# Reading a minibinder interface on Protein yippee-like

The target was Protein yippee-like, from jawed vertebrates, and the sequence used may represent a single domain.

Target sequence: MVKVTKSKTFQAYLPNCHRTYSCVHCRAHLANHDELISKSFQGSQGRAYLFNSVVNVGCGPAEERVLLTGLHAVADIYCENCKTTLGWKYEHAFESSQKYKEGKFIIELAHMVKDNGWE

The binder was a helical miniprotein of 93 residues.

Starting sequence: GEEELVELYKEFLEALAKEDDEEGLEEVLEYYVEKLLELLEELLNEGDEEKFEEILKQAKELAKEFTKSMSESQLIYFMALDVRFMNVVKEFQ

Computed backbone of the complex, before any changes:
């Protein structure tokens, strides 16, 4: 855990008027709803959302996974503020037809709450 | 079995490629996902590594063929199934 990171968490906060998703444990902002690509994903603990980009998220080491579409490198992701596990990120797809997945983030719904802007 | 999983996967890919809106894509995913995952679990429970590798080879070739012409929306729903397969395989290891 990096104390300097906690003292700087505010620089990654999303504006209050956006619909946002925040870490269930520490309430750090994780993503803007405008970056949501899909709600139709599934993680190890239930439903997961696919995001084009996220904030306040750290990545672990990339590990190779075998999918029906070939080998991929994925990295576990965690909340940068409290270090709770969130989901994973696609780092690399070894098949060229699958490269559209690279750089996208999957966050499990159990680790998020809707925070600002939801009426 | 092996033939059943690959044939159902091909049917899923064909159906996905014919849908052009979110509601249709979601319906295709929901229609196929449970049976595809059941067949995958049955295959993994058999413990036949050669059979599993052959099925992976066939699935990879089908995915390569079909995703070349898929729209962004179709690819996202394809990806949603692919992630579910990954989760099942990961839990089995």
């Amino acid at each position: 855990m990096v104390k300097v990171t906690k003292s700087k968490t505010f620089q990654a906060y999303l504006p209050n008027c956006h619909r946002t998703y925040s870490c269930v444990h520490c309430r750090a902002h994780l993503a803007n709803h405008d970056e949501l690509i899909s709600k139709s994903f599934q993680g190890s603990q239930g439903r997961a959302y696919l995001f084009n980009s996220v904030v306040n998220v750290g990545c672990g080491p990339a590990e190779e996974r075998v999918l029906l579409t070939g080998l991929h490198a994925v990295a576990d992701i965690y909340c940068e503020n409290c270090k709770t596990t969130l989901g994973w990120k696609y780092e690399h797809a070894f098949e060229s037809s699958q490269k559209y997945k690279e750089g996208k983030f999957i966050i499990e719904l159990a680790h998020m709450v809707k925070d600002n802007g939801w009426e | 079995g092996e033939e059943e999983l690959v044939e159902l996967y091909k049917e899923f890919l064909e159906a996905l490629a014919k849908e052009d809106d979110e509601e249709g894509l979601e319906e295709v995913l929901e229609y196929y996902v449970e049976k595809l995952l059941e067949l995958l679990e049955e295959l993994l429970n058999e413990g036949d590594e050669e059979k599993f590798e052959e099925i992976l080879k066939q699935a990879k070739e089908l995915a390569k063929e079909f995703t070349k012409s898929m729209s962004e929306s179709q690819l996202i729903y394809f990806m949603a199934l692919d992630v579910r397969f990954m989760n099942v395989v990961k839990e089995f290891q």

The site on the target combined strands bearing Leu50, Arg65, Trp88 and Tyr90, loops around Phe41 and Leu68, and a helical patch with Tyr100 and Lys101. The binder met it mainly with its fourth helix. All the structures and binding effects that follow came from computation, and none from experiment.

Each candidate carried one edit and was compared with the incumbent, the best design up to that point.

## 1. Glutamine in place of Asn87

Glutamine in place of the binder's Asn87 was predicted to destabilize the complex. The asparagine, on the fourth helix, had hydrogen-bonded to the backbone of target Gln42. Glutamine only grazed the target's Gln42, Ser44 and Trp88, so its extra carbon probably carried the amide out of bonding position.

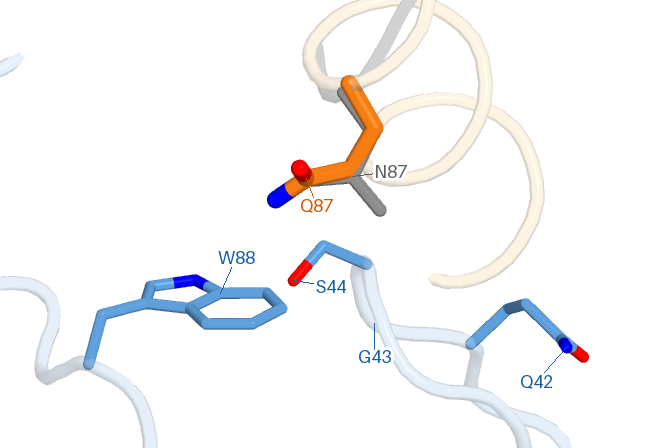
Glutamine (orange) in place of binder Asn87 (gray), with target Gln42, Gly43, Ser44 and Trp88 (blue). Each close-up shows one of several predicted models, with close polar atoms joined by dashes; only those that persist from model to model count as bonds in the text.

## 2. Aspartate in place of Met79

With aspartate in place of Met79, the binder's complex was predicted to be greatly destabilized. Methionine had reached from the fourth helix into a pocket lined by target Phe41, Leu50, Tyr90, Tyr100 and Lys101. The candidate could not be docked reliably. A short, charged side chain would presumably leave this largely nonpolar space unfilled and be costly to strip of water.

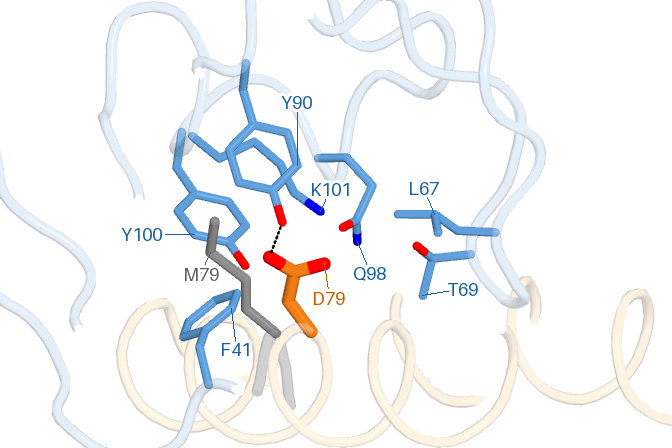
Aspartate in place of binder Met79, with target Phe41, Tyr90, Tyr100 and Lys101.

## 3. Proline in place of Phe78

Proline in place of the binder's Phe78 was predicted to destabilize the complex severely. The phenylalanine had rested against target Thr69, and no dependable pose emerged without it. Proline lacks the backbone hydrogen a helix needs, so it may have distorted the main binding helix.

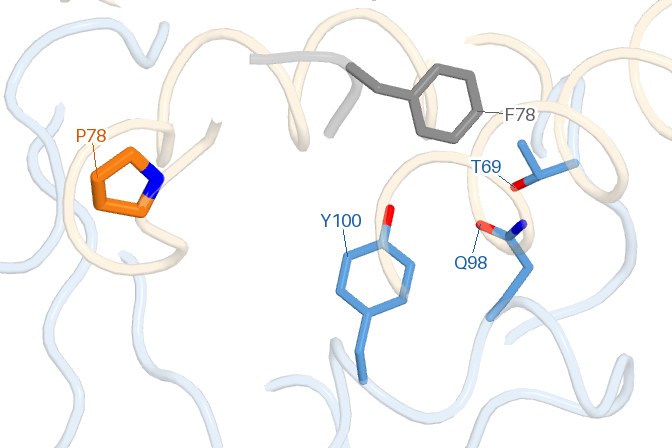
Proline in place of binder Phe78, overlaid on the earlier pose, with target Thr69, Gln98 and Tyr100.

## 4. Isoleucine in place of Met86

Predicted stability fell with isoleucine in place of the binder's Met86. Methionine had stretched from the fourth helix across target Arg65, Leu67 and Trp88. Isoleucine kept Leu67 and picked up target Tyr90 but lost the others, and binder Asp82 stopped packing against target Thr69. This surface seemed to suit a long, flexible chain more than a branched one.

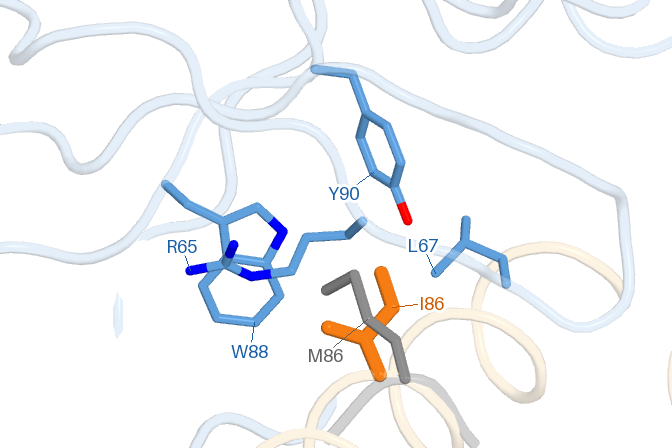
Isoleucine in place of binder Met86, with target Arg65, Leu67, Trp88 and Tyr90.

## 5. Tyrosine in place of Phe78

Tyrosine in place of the binder's Phe78 brought a large predicted destabilization. The ring still met target Thr69 and now reached target Tyr100, while binder Tyr77 gained contact with target Ser40. Binder Asp82 lost its packing against Thr69. The added hydroxyl may have disturbed the local fit, but these contacts hardly explain so large a loss.

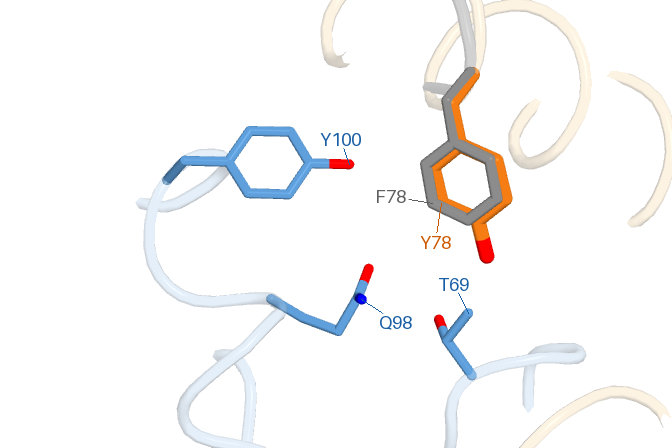
Tyrosine in place of binder Phe78, with target Thr69, Gln98 and Tyr100.

## 6. Tryptophan in place of Met79

Tryptophan in place of the binder's Met79 was predicted to stabilize the complex greatly. It kept all of methionine's partners in the pocket, extended to target Lys104 and hydrogen-bonded to target Tyr90. Binder Ile76 gave up target Leu50, but the broad indole ring probably filled the pocket well enough to outweigh that. This candidate became the incumbent.

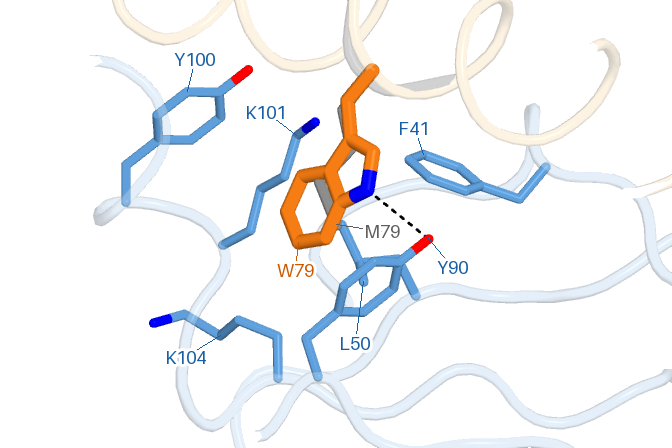
Tryptophan in place of binder Met79, with target Phe41, Leu50, Tyr90, Tyr100, Lys101 and Lys104.

## 7. Asparagine in place of Val83

The complex was predicted to be stabilized by asparagine in place of the binder's Val83. Valine, one turn beyond Trp79, had packed against target Phe41 and Trp88. Asparagine kept Phe41 and hydrogen-bonded to target Tyr90 and the backbone of target Gln42, while Trp79 lost its own bond to Tyr90.

Nearby, binder Ala80 gained target Ser40, and binder Asn87 gained Trp88. The small amide apparently satisfied polar groups that valine could not. The edit was carried forward alongside Trp79 in the new incumbent.

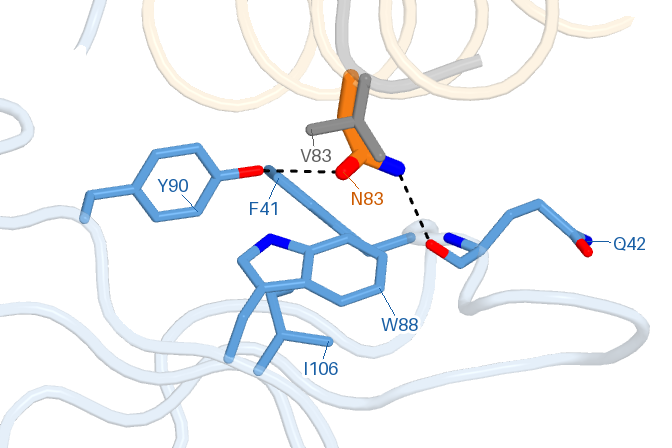
Asparagine in place of binder Val83, with target Phe41, Gln42, Trp88 and Tyr90.

## 8. Glutamine in place of Asp82

Glutamine in place of the binder's Asp82 was predicted to destabilize the complex sharply. From the fourth helix, aspartate had packed against target Leu67 and Thr69, hydrogen-bonded to Thr69 and the Leu68 backbone, and formed a salt bridge with target Lys101. The candidate had no trustworthy pose, suggesting that a longer, neutral amide could not sustain this network.

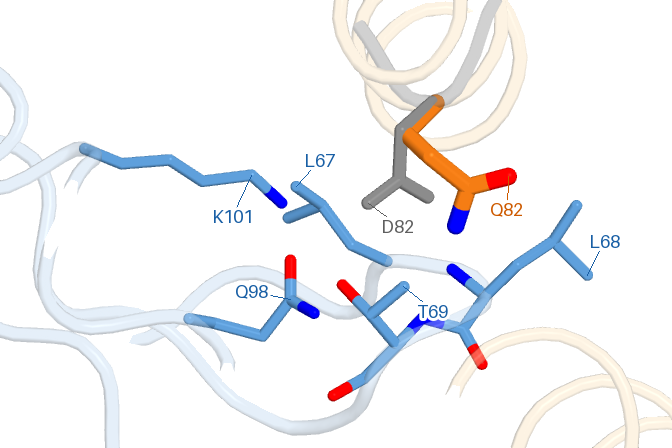
Glutamine in place of binder Asp82, overlaid on the earlier pose, with target Leu67, Leu68, Thr69 and Lys101.

## 9. Serine in place of Ala59

With serine in place of Ala59, on the binder's third helix, the complex was predicted to be strongly destabilized. Alanine had just brushed target Leu68, whereas serine hydrogen-bonded to its backbone. Binder Lys60 and Asp82 also gained contacts with that loop.

However, binder Tyr9 and Leu56 both lost Leu68, and binder Glu26 lost its bond to target Ser40. A polar group here may have disrupted the nonpolar cradle around the leucine.

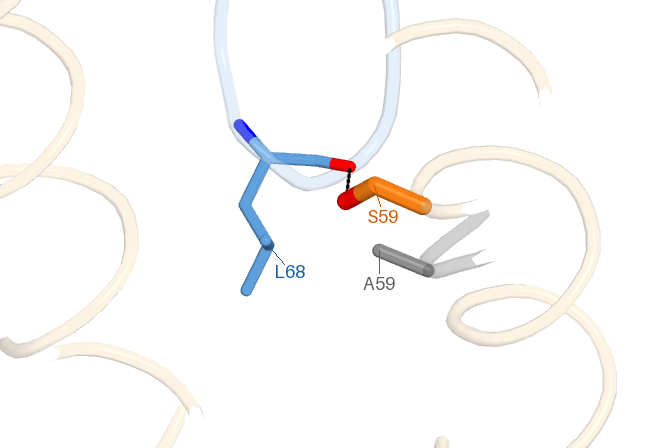
Serine in place of binder Ala59, with target Leu68.

## 10. Proline in place of Leu29

A large predicted destabilization followed from proline in place of Leu29, on the binder's second helix. Leucine had only skimmed target Ser40, and proline made no lasting contact with the target. Binder Glu26 and Arg84 lost their hydrogen bonds to Ser40, and Asn83 lost its bond to target Tyr90, despite a new salt bridge from binder Lys64 to target Glu95. Proline likely bent a supporting helix.

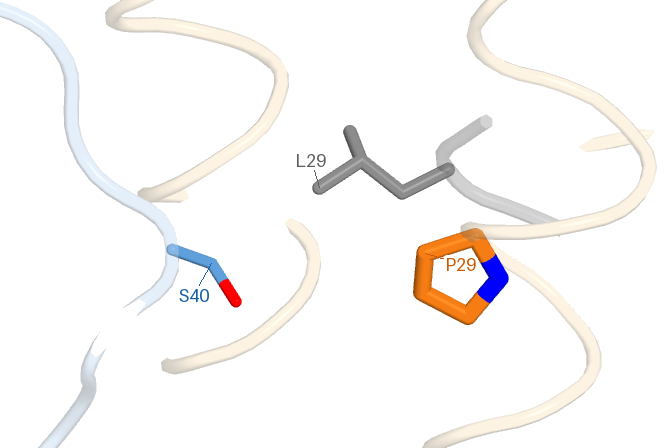
Proline in place of binder Leu29, with target Ser40.

## 11. Histidine in place of Ala80

Histidine in place of the binder's Ala80 was predicted to destabilize the complex. Alanine had sat on the fourth helix against target Ser40 and Phe41, and histidine kept only Ser40. Binder Leu81 gained target Leu68, but the hydrogen bonds from Glu26 and Arg84 to Ser40, and from Asn83 to target Tyr90, disappeared. The ring was probably too bulky for this close approach.

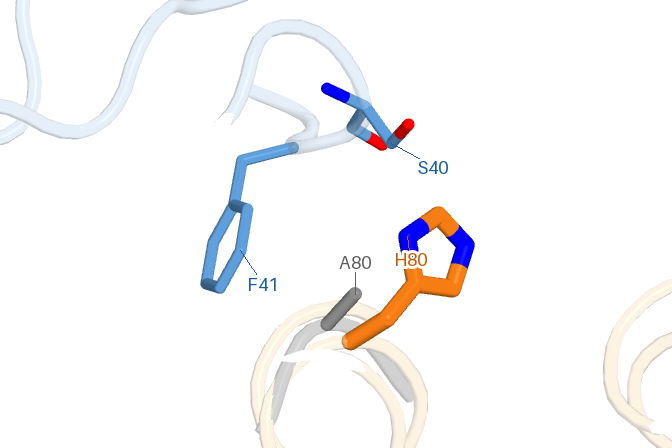
Histidine in place of binder Ala80, with target Ser40 and Phe41.

## 12. Glutamate in place of Arg84

Glutamate in place of the binder's Arg84 left predicted stability about the same. It kept arginine's packing against target Gln42 but lost the hydrogen bond to the backbone of target Ser40, which binder Ala80 also stopped touching. Neither that bond nor the positive charge appeared essential. The incumbent stayed.

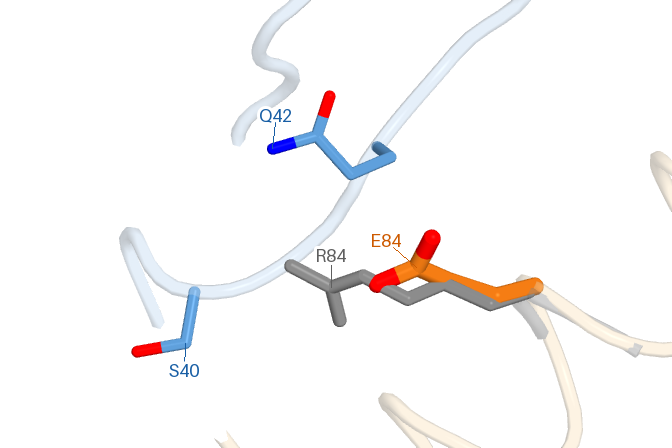
Glutamate in place of binder Arg84, with target Ser40 and Gln42.

## 13. Aspartate in place of Ala59

Aspartate in place of the binder's Ala59 was predicted to destabilize the complex heavily. Alanine had lain just beside target Leu68, and with aspartate the binder's placement became uncertain. As with serine, the likely difficulty was a larger, polar group in a snug nonpolar space.

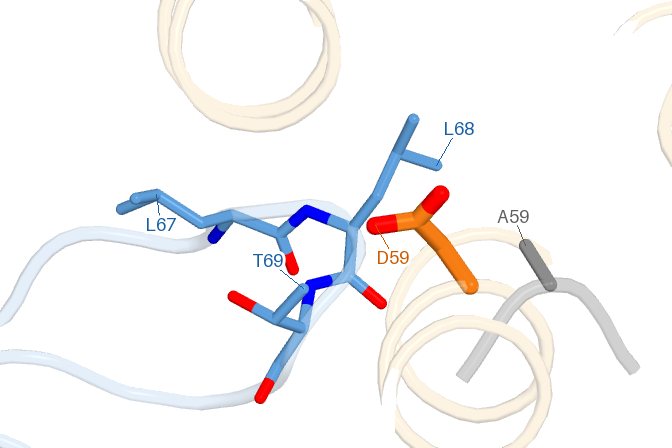
Aspartate in place of binder Ala59, overlaid on the earlier pose, with target Leu67, Leu68 and Thr69.

## 14. Phenylalanine in place of Trp79

Predicted stability dropped steeply with phenylalanine in place of the binder's Trp79. The smaller ring kept target Phe41, Tyr100 and Lys101 but lost Leu50, Tyr90 and Lys104. The Asn83 bond to Tyr90 went too, as did some packing by binder Lys60 and Asn87. Being aromatic was apparently not enough, and the pocket seemed to reward tryptophan's reach.

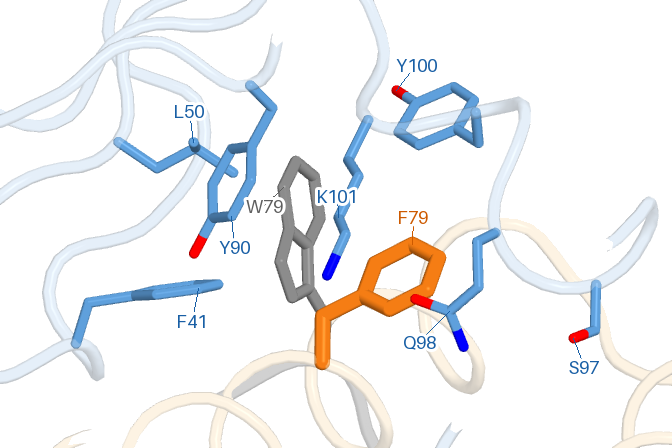
Phenylalanine in place of binder Trp79, with target Phe41, Leu50, Tyr90, Tyr100 and Lys101.

## 15. Leucine in place of Tyr77

Leucine in place of the binder's Tyr77 was predicted neither to stabilize nor to destabilize the complex appreciably. Tyrosine had leaned from the fourth helix onto target Ser40, which leucine scarcely reached. Elsewhere, binder Lys60 and Ala63 gained contacts while Leu56 and Asn87 lost some. The ring seemed dispensable, and the incumbent remained.

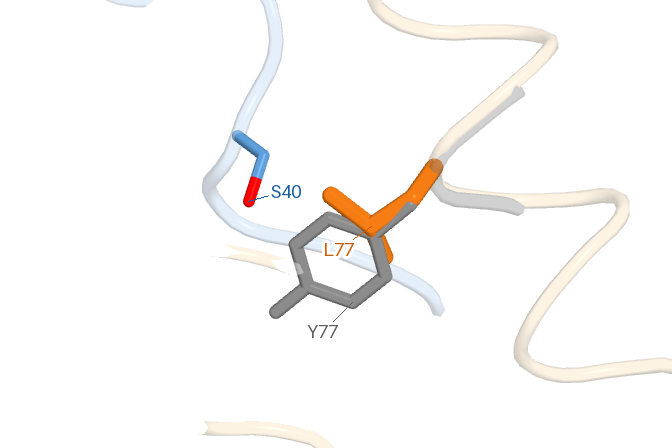
Leucine in place of binder Tyr77, with target Ser40.

## 16. Valine in place of Leu29

With valine in place of the binder's Leu29, predicted stability was essentially unchanged. The faint contact with target Ser40 vanished, along with the bonds to it from binder Glu26 and Arg84, while Lys60 gained target Gly70. Proline had broken those same bonds, so its penalty more likely came from the backbone or the lost Asn83 bond. The edit was not kept.

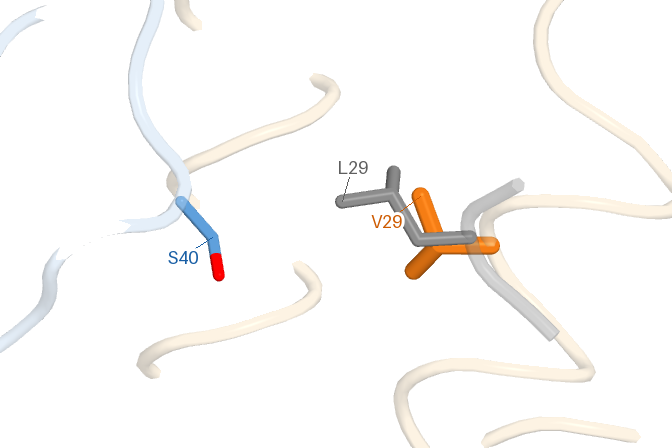
Valine in place of binder Leu29, with target Ser40.

## 17. Isoleucine in place of Asn83

Isoleucine in place of the binder's Asn83 was predicted to destabilize the complex greatly. It still touched target Phe41 but could not hydrogen-bond to Gln42 or Tyr90. Binder Ile76 regained target Leu50, while Lys60 and Asp82 lost packing against target Thr69, and Lys60 against Glu95. Taken with valine, this suggested that the position preferred a small polar amide to branched hydrocarbon.

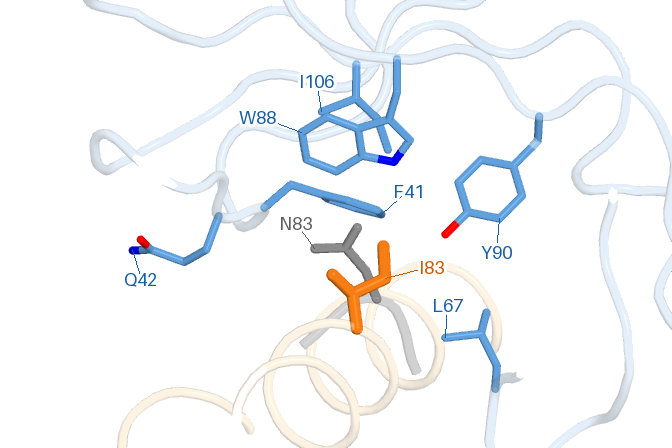
Isoleucine in place of binder Asn83, with target Phe41, Gln42, Trp88 and Tyr90.

## 18. Phenylalanine in place of Lys90

Little change in stability was predicted for phenylalanine in place of the binder's Lys90. Lysine, near the end of the fourth helix, had lain against target Arg65 despite their like charges. Phenylalanine kept the contact without the repulsion, while binder Asn87 lost target Trp88. The repulsion may have been mild or its relief offset, and the incumbent stood.

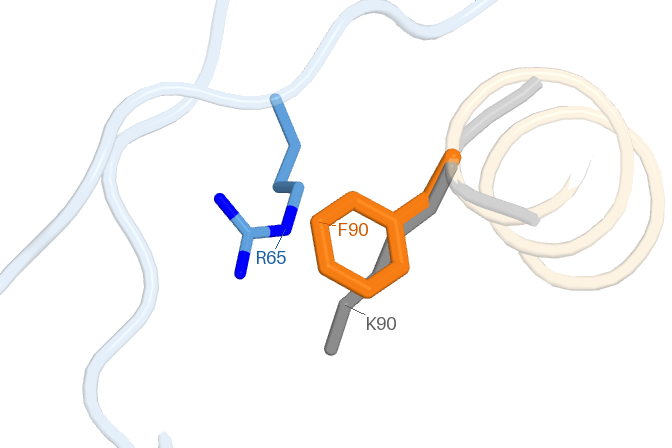
Phenylalanine in place of binder Lys90, with target Arg65.

## 19. Serine in place of Asp82

Serine in place of the binder's Asp82 was predicted to destabilize the complex severely. Aspartate had linked the target's Leu68 loop to Lys101, and the serine candidate found no convincing pose. Since both a longer and a shorter neutral residue fared badly, aspartate's charge, perhaps together with its length, appeared to matter.

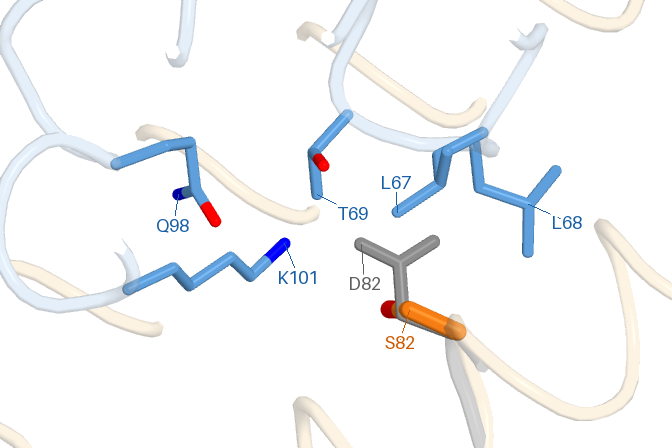
Serine in place of binder Asp82, overlaid on the earlier pose, with target Leu67, Leu68, Thr69 and Lys101.

## What the target wants from a binder

The best design overall was candidate 7, with tryptophan in place of Met79 and asparagine in place of Val83. Its complex was predicted to be far more stable than the starting one, and its interface was modelled with confidence.

Final sequence: GEEELVELYKEFLEALAKEDDEEGLEEVLEYYVEKLLELLEELLNEGDEEKFEEILKQAKELAKEFTKSMSESQLIYFWALDNRFMNVVKEFQ

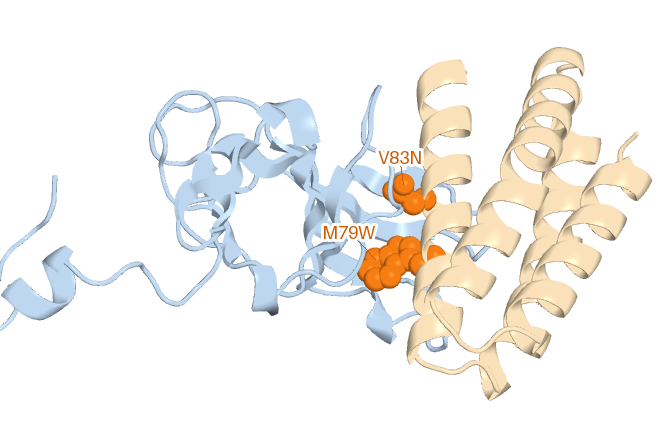
The whole final complex, with the target pale blue, the binder pale orange and the side chains that differ from the start as orange spheres.

The predictions favored a binder anchored by its fourth helix. They preferred tryptophan at position 79 to fill the pocket between target Phe41 and Tyr100, aspartate at 82 to engage target Thr69 and Lys101, and asparagine at 83 to bridge target Gln42 and Tyr90. Around this core they favored phenylalanine at 78, flexible methionine at 86, the short amide of asparagine at 87, and alanine at the close approaches of 59 and 80.

Binder positions 29, 77, 84 and 90 each accepted a substitution with little predicted effect. The predictions argued against proline within the helices, polar groups at 59, bulk at 80, a charged or smaller side chain at 79, and removal of the charge at 82. A new hydrogen bond or contact was favored only when the surrounding fit largely survived.